The DUF2383 domain-containing protein from Halomonas ilicicola poses a mixed chemical problem. Its helices present leucines, an isoleucine and tyrosines among charged side chains, and beside them runs a polar N-terminal loop. A binder has to cover the hydrophobic patches while accommodating the charges and exposed backbone around them.

The binder here is a nanobody, numbered sequentially along its chain. All structures and binding outcomes are computer predictions, not measurements.

Target sequence: MDNPVKDKNYDMISSLYHLAQGSEMSKQYARDAEKEGDNDAVQLFNELQRNYSEFGDKIARLLKERL

Starting nanobody: QVQLVESGGGLVQAGGSLRLSCAVSGRTGNILLLGWFRQAPGKEREFVATIPSVGDITLYADSVKGRFTISRDTAKNMVFLQMNSLKIEDTALYYCAVYQEKRDSSTGRYYAEKYWGQGTQVTVSS

This is the structural model for those sequences.
């Protein structure tokens, strides 16, 4: 039995990983901005976090049919 | 090489719960995604759940959504599947899997390799 096996979904799997990482880092960056009282940056990083999560969910839904 | 060892399978009555565990060891750097798959007798192996190695963007097969929860413990290199409200249809051999990023030295391209465990049996009785 082959183990490991080269997977054909690298582009989507890689994209999902990076979107998940971007979402997590944006949460931290919003907290950092809050500590500095930078409300504009807080709003930016909260928006960025939501967009990373939204696209991560879209990639995940496509992967469901390909895994 | 990455090595995967599943545990926690067994016999359970319909409506019951089980928690599967998977210990991930060996060369574990650059893992992108972890997951669970299952294979029932006479059927093809099917996707159950995945979680990225960072964050919590989880994905579930429709047949298990709301009943199963995937999670991980990064410090212990473990991934889990909490299975609640089990049905007879959930009877299967459950496999842990990871997707590890690799780089082709000749082309510079990245790709993924999938590793499987040997599986743990879950049997749901009426």
């Amino acid at each position: 039995m082959d183990n490991p096996v080269k997977d054909k979904n690298y582009d989507m799997i890689s994209s999902l990983y990076h979107l998940a990482q971007g979402s997590e880092m944006s949460k931290q960056y919003a907290r950092d901005a809050e500590k500095e009282g930078d409300n504009d940056a807080v709003q930016l990083f909260n928006e960025l976090q939501r967009n990373y999560s939204e696209f991560g969910d879209k990639i995940a839904r496509l992967l469901k049919e390909r895994l | 090489q990455v090595q995967l060892v599943e545990s926690g399978g067994g016999l359970v009555q319909a409506g019951g719960s089980l928690r599967l565990s998977c210990a991930v060891s060996g060369r574990t750097g650059n893992i992108l995604l972890l997951g669970w798959f299952r294979q029932a007798p006479g059927k093809e192996r099917e996707f159950v759940a995945t979680i990225p190695s960072v964050g919590d963007i989880t994905l579930y097969a429709d047949s298990v959504k709301g009943r199963f929860t995937i999670s991980r413990d990064t410090a212990k290199n473990m991934v889990f599947l909490q299975m609640n409200s089990l049905k007879i249809e959930d009877t299967a051999l459950y496999y842990c899997a990871v997707y590890q990023e690799k780089r082709d030295s000749s082309t510079g391209r990245y790709y993924a390799e999938k590793y499987w465990g040997q599986g743990t049996q879950v049997t749901v009785s009426s």

Each variant is built on, and compared with, the baseline, meaning the best design up to that point. Edits are always in the nanobody.

## Variant 1: Gly55His/Tyr110Leu

Gly55 in CDR2 only grazes target Glu24, and Tyr110 in CDR3 rests on target Tyr10. Here the pair lowers predicted binding and is dropped. His55 lies against target Ala20 and Glu24 and Leu110 still meets Tyr10, but the binder's Leu59 loses target Leu63. A side chain replacing glycine may shift CDR2, though either edit could be responsible.

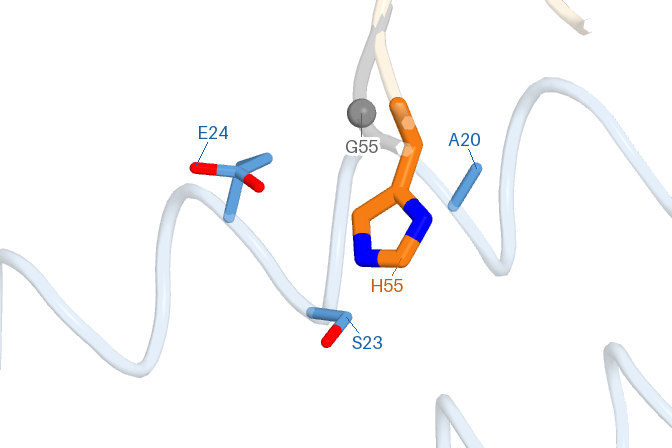
Gly55His beside target Ala20, Ser23 and Glu24, with the old side chain gray, the new one orange and target residues blue. Dashes in these pictures mark polar contacts in a single prediction; the text follows the consensus of the predictions, so the two can differ.

## Variant 2: Glu101Leu

Glu101 in CDR3 both leans on target Tyr10 and hydrogen-bonds to it. The binder with Glu101Leu is predicted to underperform the baseline, which stays. Leucine keeps the packing but has no side-chain oxygen to accept a hydrogen bond, and losing that bond is the likely cost.

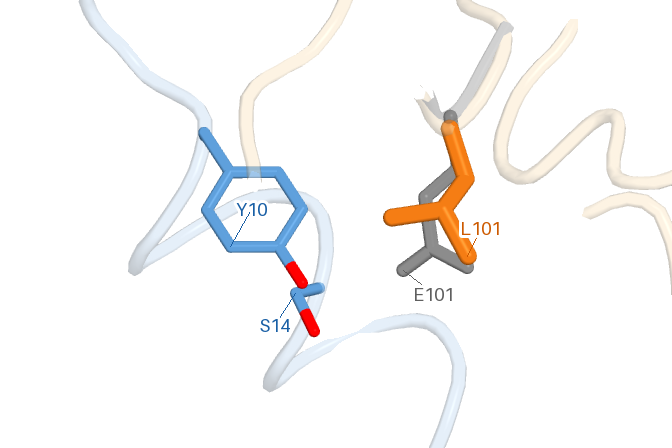
Glu101Leu with target Tyr10 and Ser14.

## Variant 3: Val54Thr/Glu113Asp

Val54 in CDR2 sits against target Tyr17, Ala20, Gln21 and Glu24, while Glu113 in CDR3 touches target Pro4. In the model, these edits favor complex formation, and both enter the baseline. Threonine, similar in shape to valine, stays on Tyr17 and Gln21 and adds a hydrogen bond to the Tyr17 backbone. Asp113 still touches Pro4. The new bond may help, but neither edit is isolated.

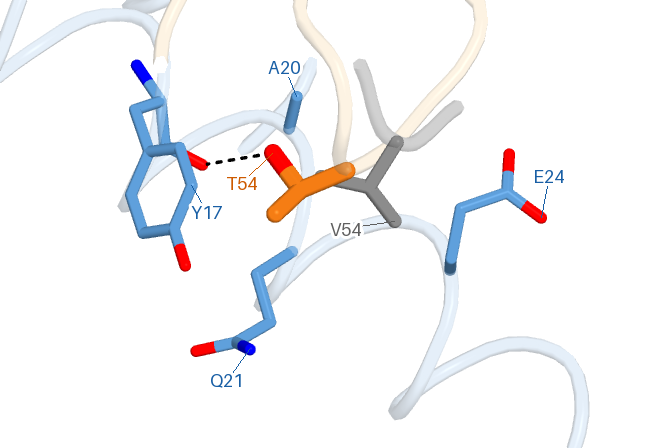
Val54Thr with target Tyr17, Ala20, Gln21 and Glu24.

## Variant 4: Leu32Phe/Thr50Asp

Leu32 in CDR1 covers target Tyr10, Ile13 and Tyr17, and Thr50 in CDR2 just brushes target Leu67. Following these edits, predicted binding is sharply reduced, and neither is kept. Both new residues have the same partners as before, but the binder loses Thr54's hydrogen bond and Leu59's contact with target Lys64. The larger ring could displace the loops, or a carboxylate may be costly so near a leucine.

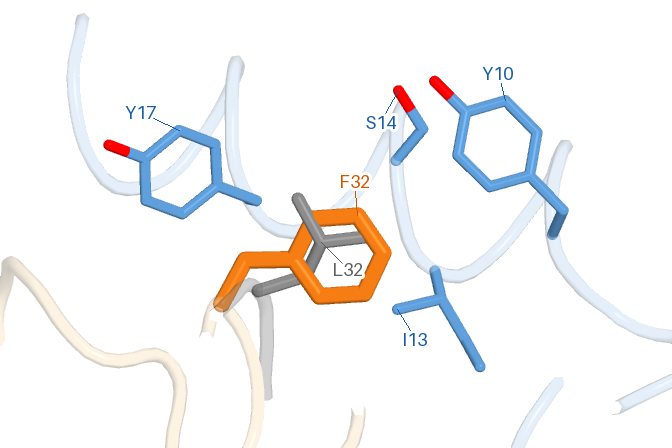
Leu32Phe with target Tyr10, Ile13, Ser14 and Tyr17.

## Variant 5: Glu101Tyr/Asp113Phe

Glu101 holds its hydrogen bond to target Tyr10, and Asp113 lies on target Pro4. Here the two aromatics lower computed binding steeply and are discarded. Each ring packs against the old partner, but the bond to Tyr10 disappears, as does Thr54's bond to the target backbone. This fits variant 2, although Phe113 may share the blame.

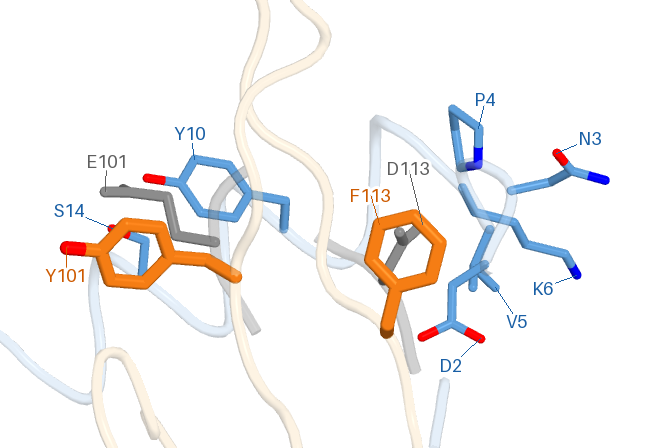
Asp113Phe and Glu101Tyr with target Asp2 through Lys6, Tyr10 and Ser14.

## Variant 6: Ala112Val

Ala112 in CDR3 makes a main-chain hydrogen bond with the backbone of target Asp7 and touches target Tyr10. The binder with Ala112Val is predicted to outbind the baseline and replaces it. Valine preserves both interactions and also packs on Asp7, while the binder's Leu32 reaches target Ser14. The branched side chain probably fills spare room, and it suits the extended conformation typical of backbone pairing.

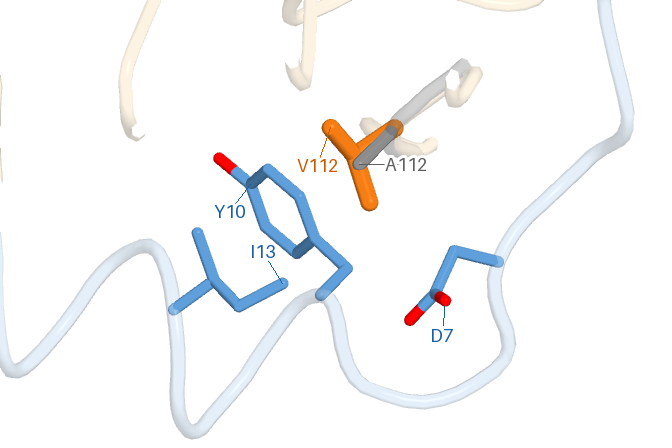
Ala112Val with target Asp7, Tyr10 and Ile13.

## Variant 7: Asp113Glu/Tyr115Trp

Asp113 and Tyr115, both in CDR3, contact target Pro4. The edits are expected to leave complex formation about unaffected, so the baseline stands. Glu113 and Trp115 remain on Pro4 and find no new partner. The proline seems to accept either acid and either ring, unless opposing effects cancel.

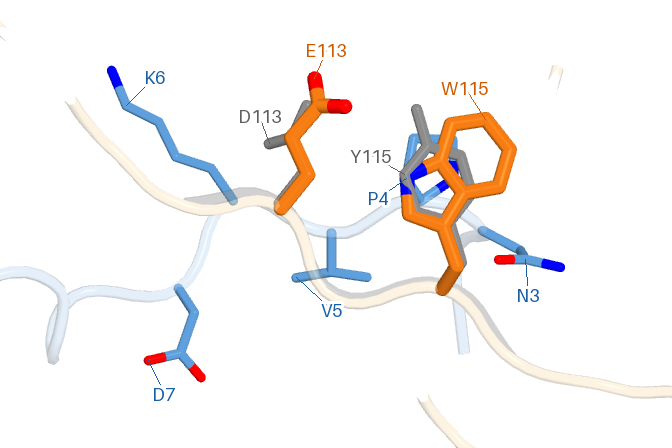
Asp113Glu and Tyr115Trp with target Asn3 through Asp7.

## Variant 8: Thr50Ala/Tyr115Trp

Thr50 is in marginal contact with target Leu67, and Tyr115 lies against target Pro4. Following these edits, predicted binding is enhanced, and both are carried forward. Their own contacts are unchanged, but the binder's Tyr99 settles on Leu67 and its Leu32 leaves target Tyr10. Trp115 brought no gain in variant 7, which hints that the smaller, nonpolar Ala50 lets its neighbors fit better. Neither edit is tested alone, however.

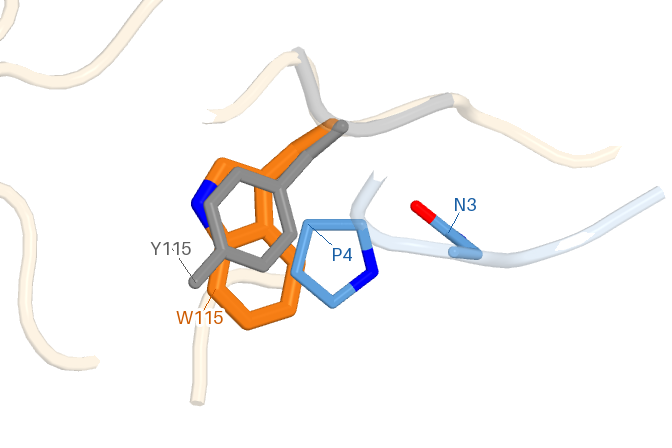
Tyr115Trp with target Asn3 and Pro4.

## Variant 9: Pro52Leu/Tyr99Arg

Pro52 in CDR2 sits on target Leu16 and Ala20, while Tyr99 in CDR3 spans target Asp7, Ile13 and Leu67. Here the pair greatly lowers modelled binding and is set aside. Arg99 forms a salt bridge with Asp7 and keeps Ile13, but lets go of Leu67. Leu52 trades Ala20 for target Tyr17, and Thr54's hydrogen bond breaks. The salt bridge apparently cannot repay the lost ring, the loss of proline's rigidity, or both.

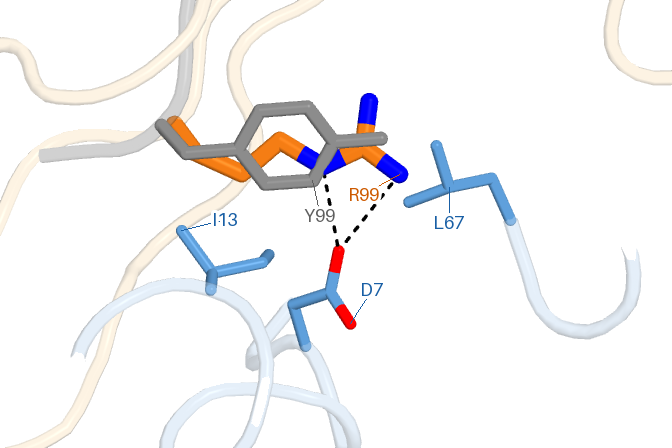
Tyr99Arg with target Asp7, Ile13 and Leu67.

## Variant 10: Tyr99Met/Lys114Arg

Tyr99 reaches target Asp7, Ile13 and Leu67, and the backbone of Lys114 in CDR3 hydrogen-bonds to that of target Val5. The binder with both edits underperforms the baseline in the prediction and is not kept. Met99 retains only Leu67, and Arg114 loses the backbone bond, merely skimming Leu67. Either thinner packing or looser pairing with the target's loop could explain the decline.

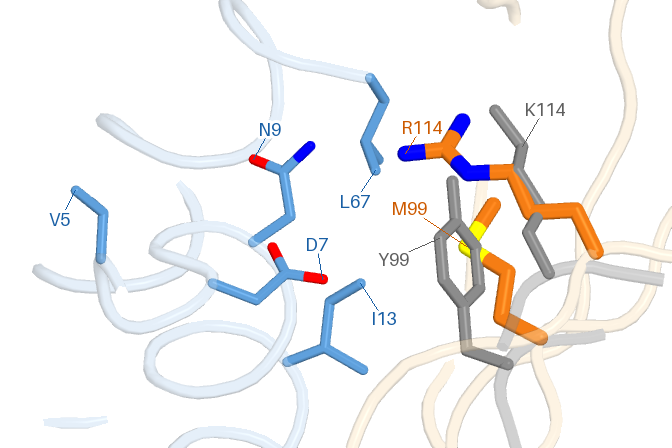
Lys114Arg and Tyr99Met with target Val5, Asp7, Asn9, Ile13 and Leu67.

## Variant 11: Leu33Trp/Tyr111Val

Leu33 in CDR1 touches target Ile13, and Tyr111 in CDR3 lies along target Lys6. The edits are predicted to strongly disfavor complex formation, and the baseline remains. The model cannot place this binder reliably, so there are no new contacts to interpret. Tryptophan may be too bulky here, or valine too short to cover the lysine.

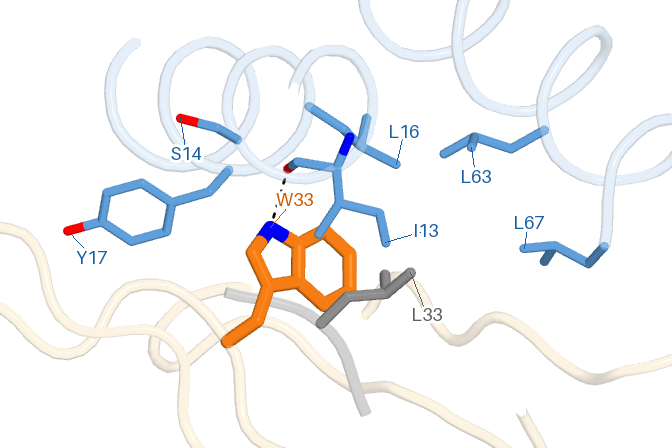
Leu33Trp with target Ile13, Ser14, Leu16, Tyr17, Leu63 and Leu67.

## Variant 12: Thr54Val/Leu59Phe

Thr54 hydrogen-bonds to the backbone of target Tyr17, and Leu59 in CDR2 rests on target Ala60, Leu63 and Lys64. Following these edits, computed binding is essentially unaltered, and neither is adopted. Val54 gives up the bond but regains target Glu24, while Phe59 extends to target Leu16 and Leu67. Wider packing may offset the missing bond, or both changes may matter little.

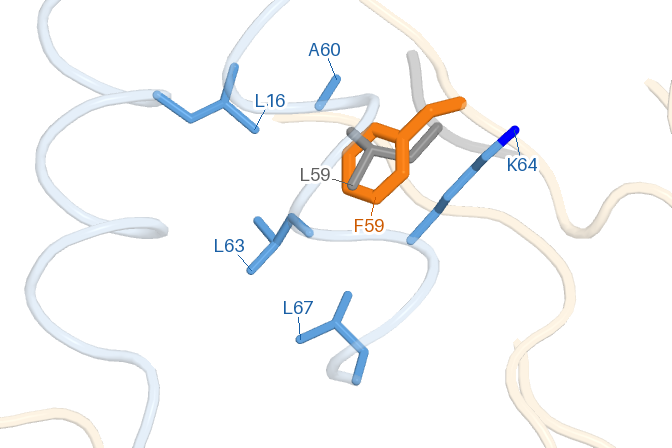
Leu59Phe with target Leu16, Ala60, Leu63, Lys64 and Leu67.

## Variant 13: Leu59Val

Leu59 again starts on target Ala60, Leu63 and Lys64. Here Leu59Val keeps predicted binding steady, and the baseline retains leucine. The shorter valine reaches the same partners. Together with variant 12, this suggests that the patch accepts hydrophobic side chains of several sizes.

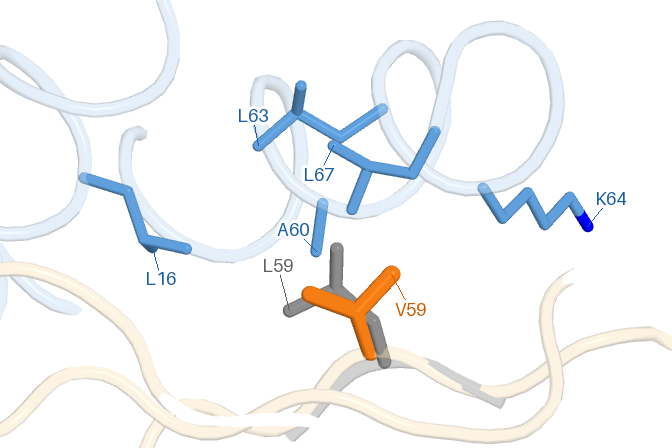
Leu59Val with target Leu16, Ala60, Leu63, Lys64 and Leu67.

## Variant 14: Leu59Val/Tyr110Asp

Leu59 covers target Ala60, Leu63 and Lys64, and Tyr110 leans on target Tyr10. The binder with both edits is expected to roughly match the baseline, which is kept. Both positions hold their partners, and the binder's Asn30 gains a hydrogen bond to target Tyr17. Since Leu59Val alone is neutral, position 110 appears not to need a ring. That points tentatively to His55 as the problem in variant 1.

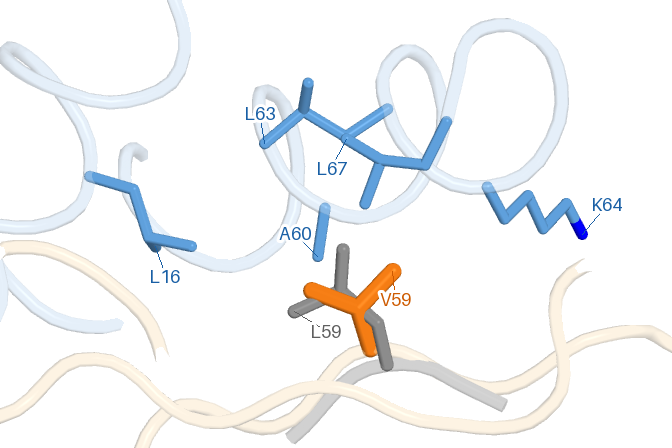
Leu59Val with target Leu16, Ala60, Leu63, Lys64 and Leu67.

## Variant 15: Leu33Tyr/Tyr99Gly

Leu33 and Tyr99 share target Ile13, and Tyr99 also meets target Asp7 and Leu67. In the model, the edits heavily disfavor complex formation and are left behind. Tyr33 stays on Ile13 and hydrogen-bonds to Asp7, but Gly99 makes no lasting contact, and Thr54's bond is lost. A tyrosine supplied from CDR1 apparently cannot stand in for the one in CDR3.

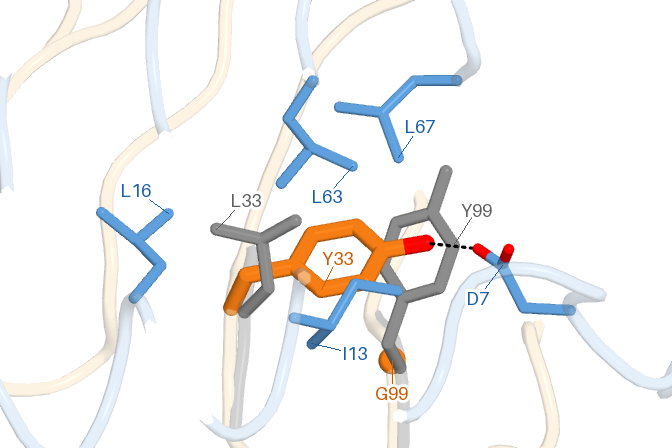
Leu33Tyr and Tyr99Gly with target Asp7, Ile13, Leu16, Leu63 and Leu67.

## Variant 16: Leu33Ile/Tyr111Leu

Leu33 contacts target Ile13, and Tyr111 flanks target Lys6. Following these edits, predicted binding is much reduced, so the baseline holds. Ile33 adds target Leu67 and Leu111 stays on Lys6, but the binder's framework Trp116 loses its backbone hydrogen bond to target Asn3. These modest changes do not readily explain so large a drop. Variant 11 alters the same two positions, so either could be the sensitive one.

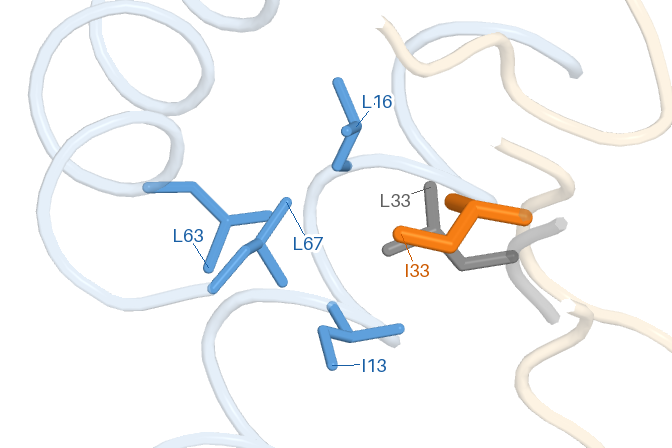
Leu33Ile with target Ile13, Leu16, Leu63 and Leu67.

## Variant 17: Tyr99Gln

Tyr99 bridges Asp7 in the target's N-terminal loop, Ile13 in a helix and Leu67 at the chain's end. Here Tyr99Gln lowers predicted binding severely and is not retained. Glutamine hardly reaches Ile13 or Leu67, and the binder also loses Leu32 on target Ser14, Asp113 on target Pro4 and Thr54's hydrogen bond. This single edit isolates the position and suggests that the ring seats the wider interface, consistent with the arginine, methionine and glycine variants.

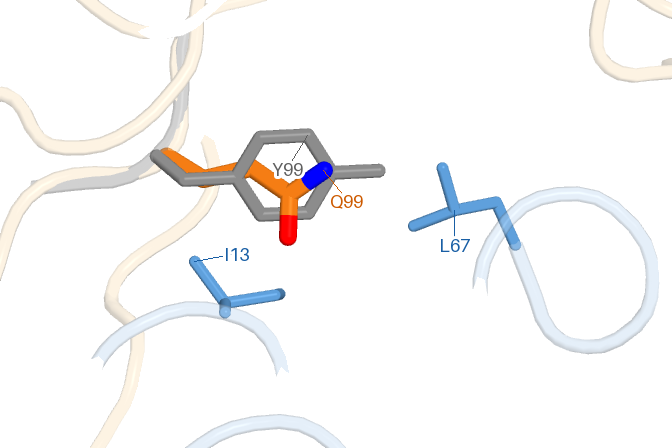
Tyr99Gln with target Ile13 and Leu67, the old binder overlaid on the new pose.

## What this target wants

The best design is variant 8, carrying Thr50Ala/Val54Thr/Ala112Val/Glu113Asp/Tyr115Trp. It is predicted to bind far better than the starting nanobody, with a confidently modelled interface.

Final nanobody: QVQLVESGGGLVQAGGSLRLSCAVSGRTGNILLLGWFRQAPGKEREFVAAIPSTGDITLYADSVKGRFTISRDTAKNMVFLQMNSLKIEDTALYYCAVYQEKRDSSTGRYYVDKWWGQGTQVTVSS

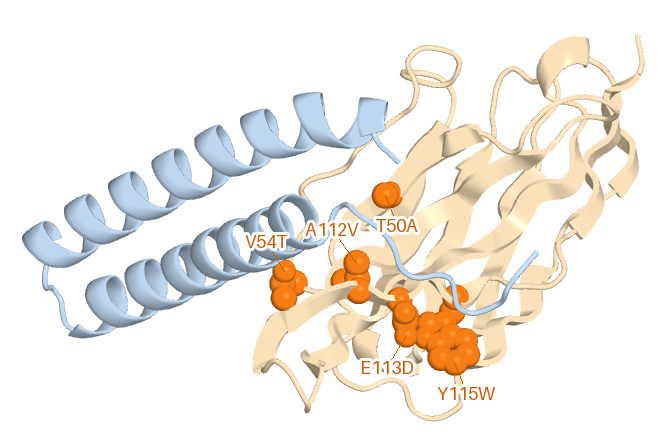
The final complex, with the target pale blue, the binder pale orange and the side chains that differ from the start as orange spheres.

The predictions favor a hydrophobic center built around the binder's Tyr99, whose ring covers target Ile13 and Leu67. The binder's Leu32, Leu33, Pro52 and Ile57 extend that cover over the helical face, and its framework Phe37 and Phe47 close on Leu67. CDR3 does best with a glutamate at 101 to hydrogen-bond with target Tyr10, valine over alanine at 112, and intact backbone bonds from positions 112, 114 and 116 to the target's N-terminal loop.

On evidence from paired edits, the predictions also favor a small, nonpolar residue at 50 and threonine at 54, and support keeping Gly55 and Tyr111. There is latitude at binder position 59 among hydrophobic residues, at 110, and between the two acids at 113.

They argue against replacing Tyr99, giving up Glu101's hydrogen bond for packing alone, and, less certainly, adding bulk at 32, 33 or 52 or a charge at 50. A new salt bridge or hydrogen bond to target Asp7 does not rescue predicted binding once the central ring is gone.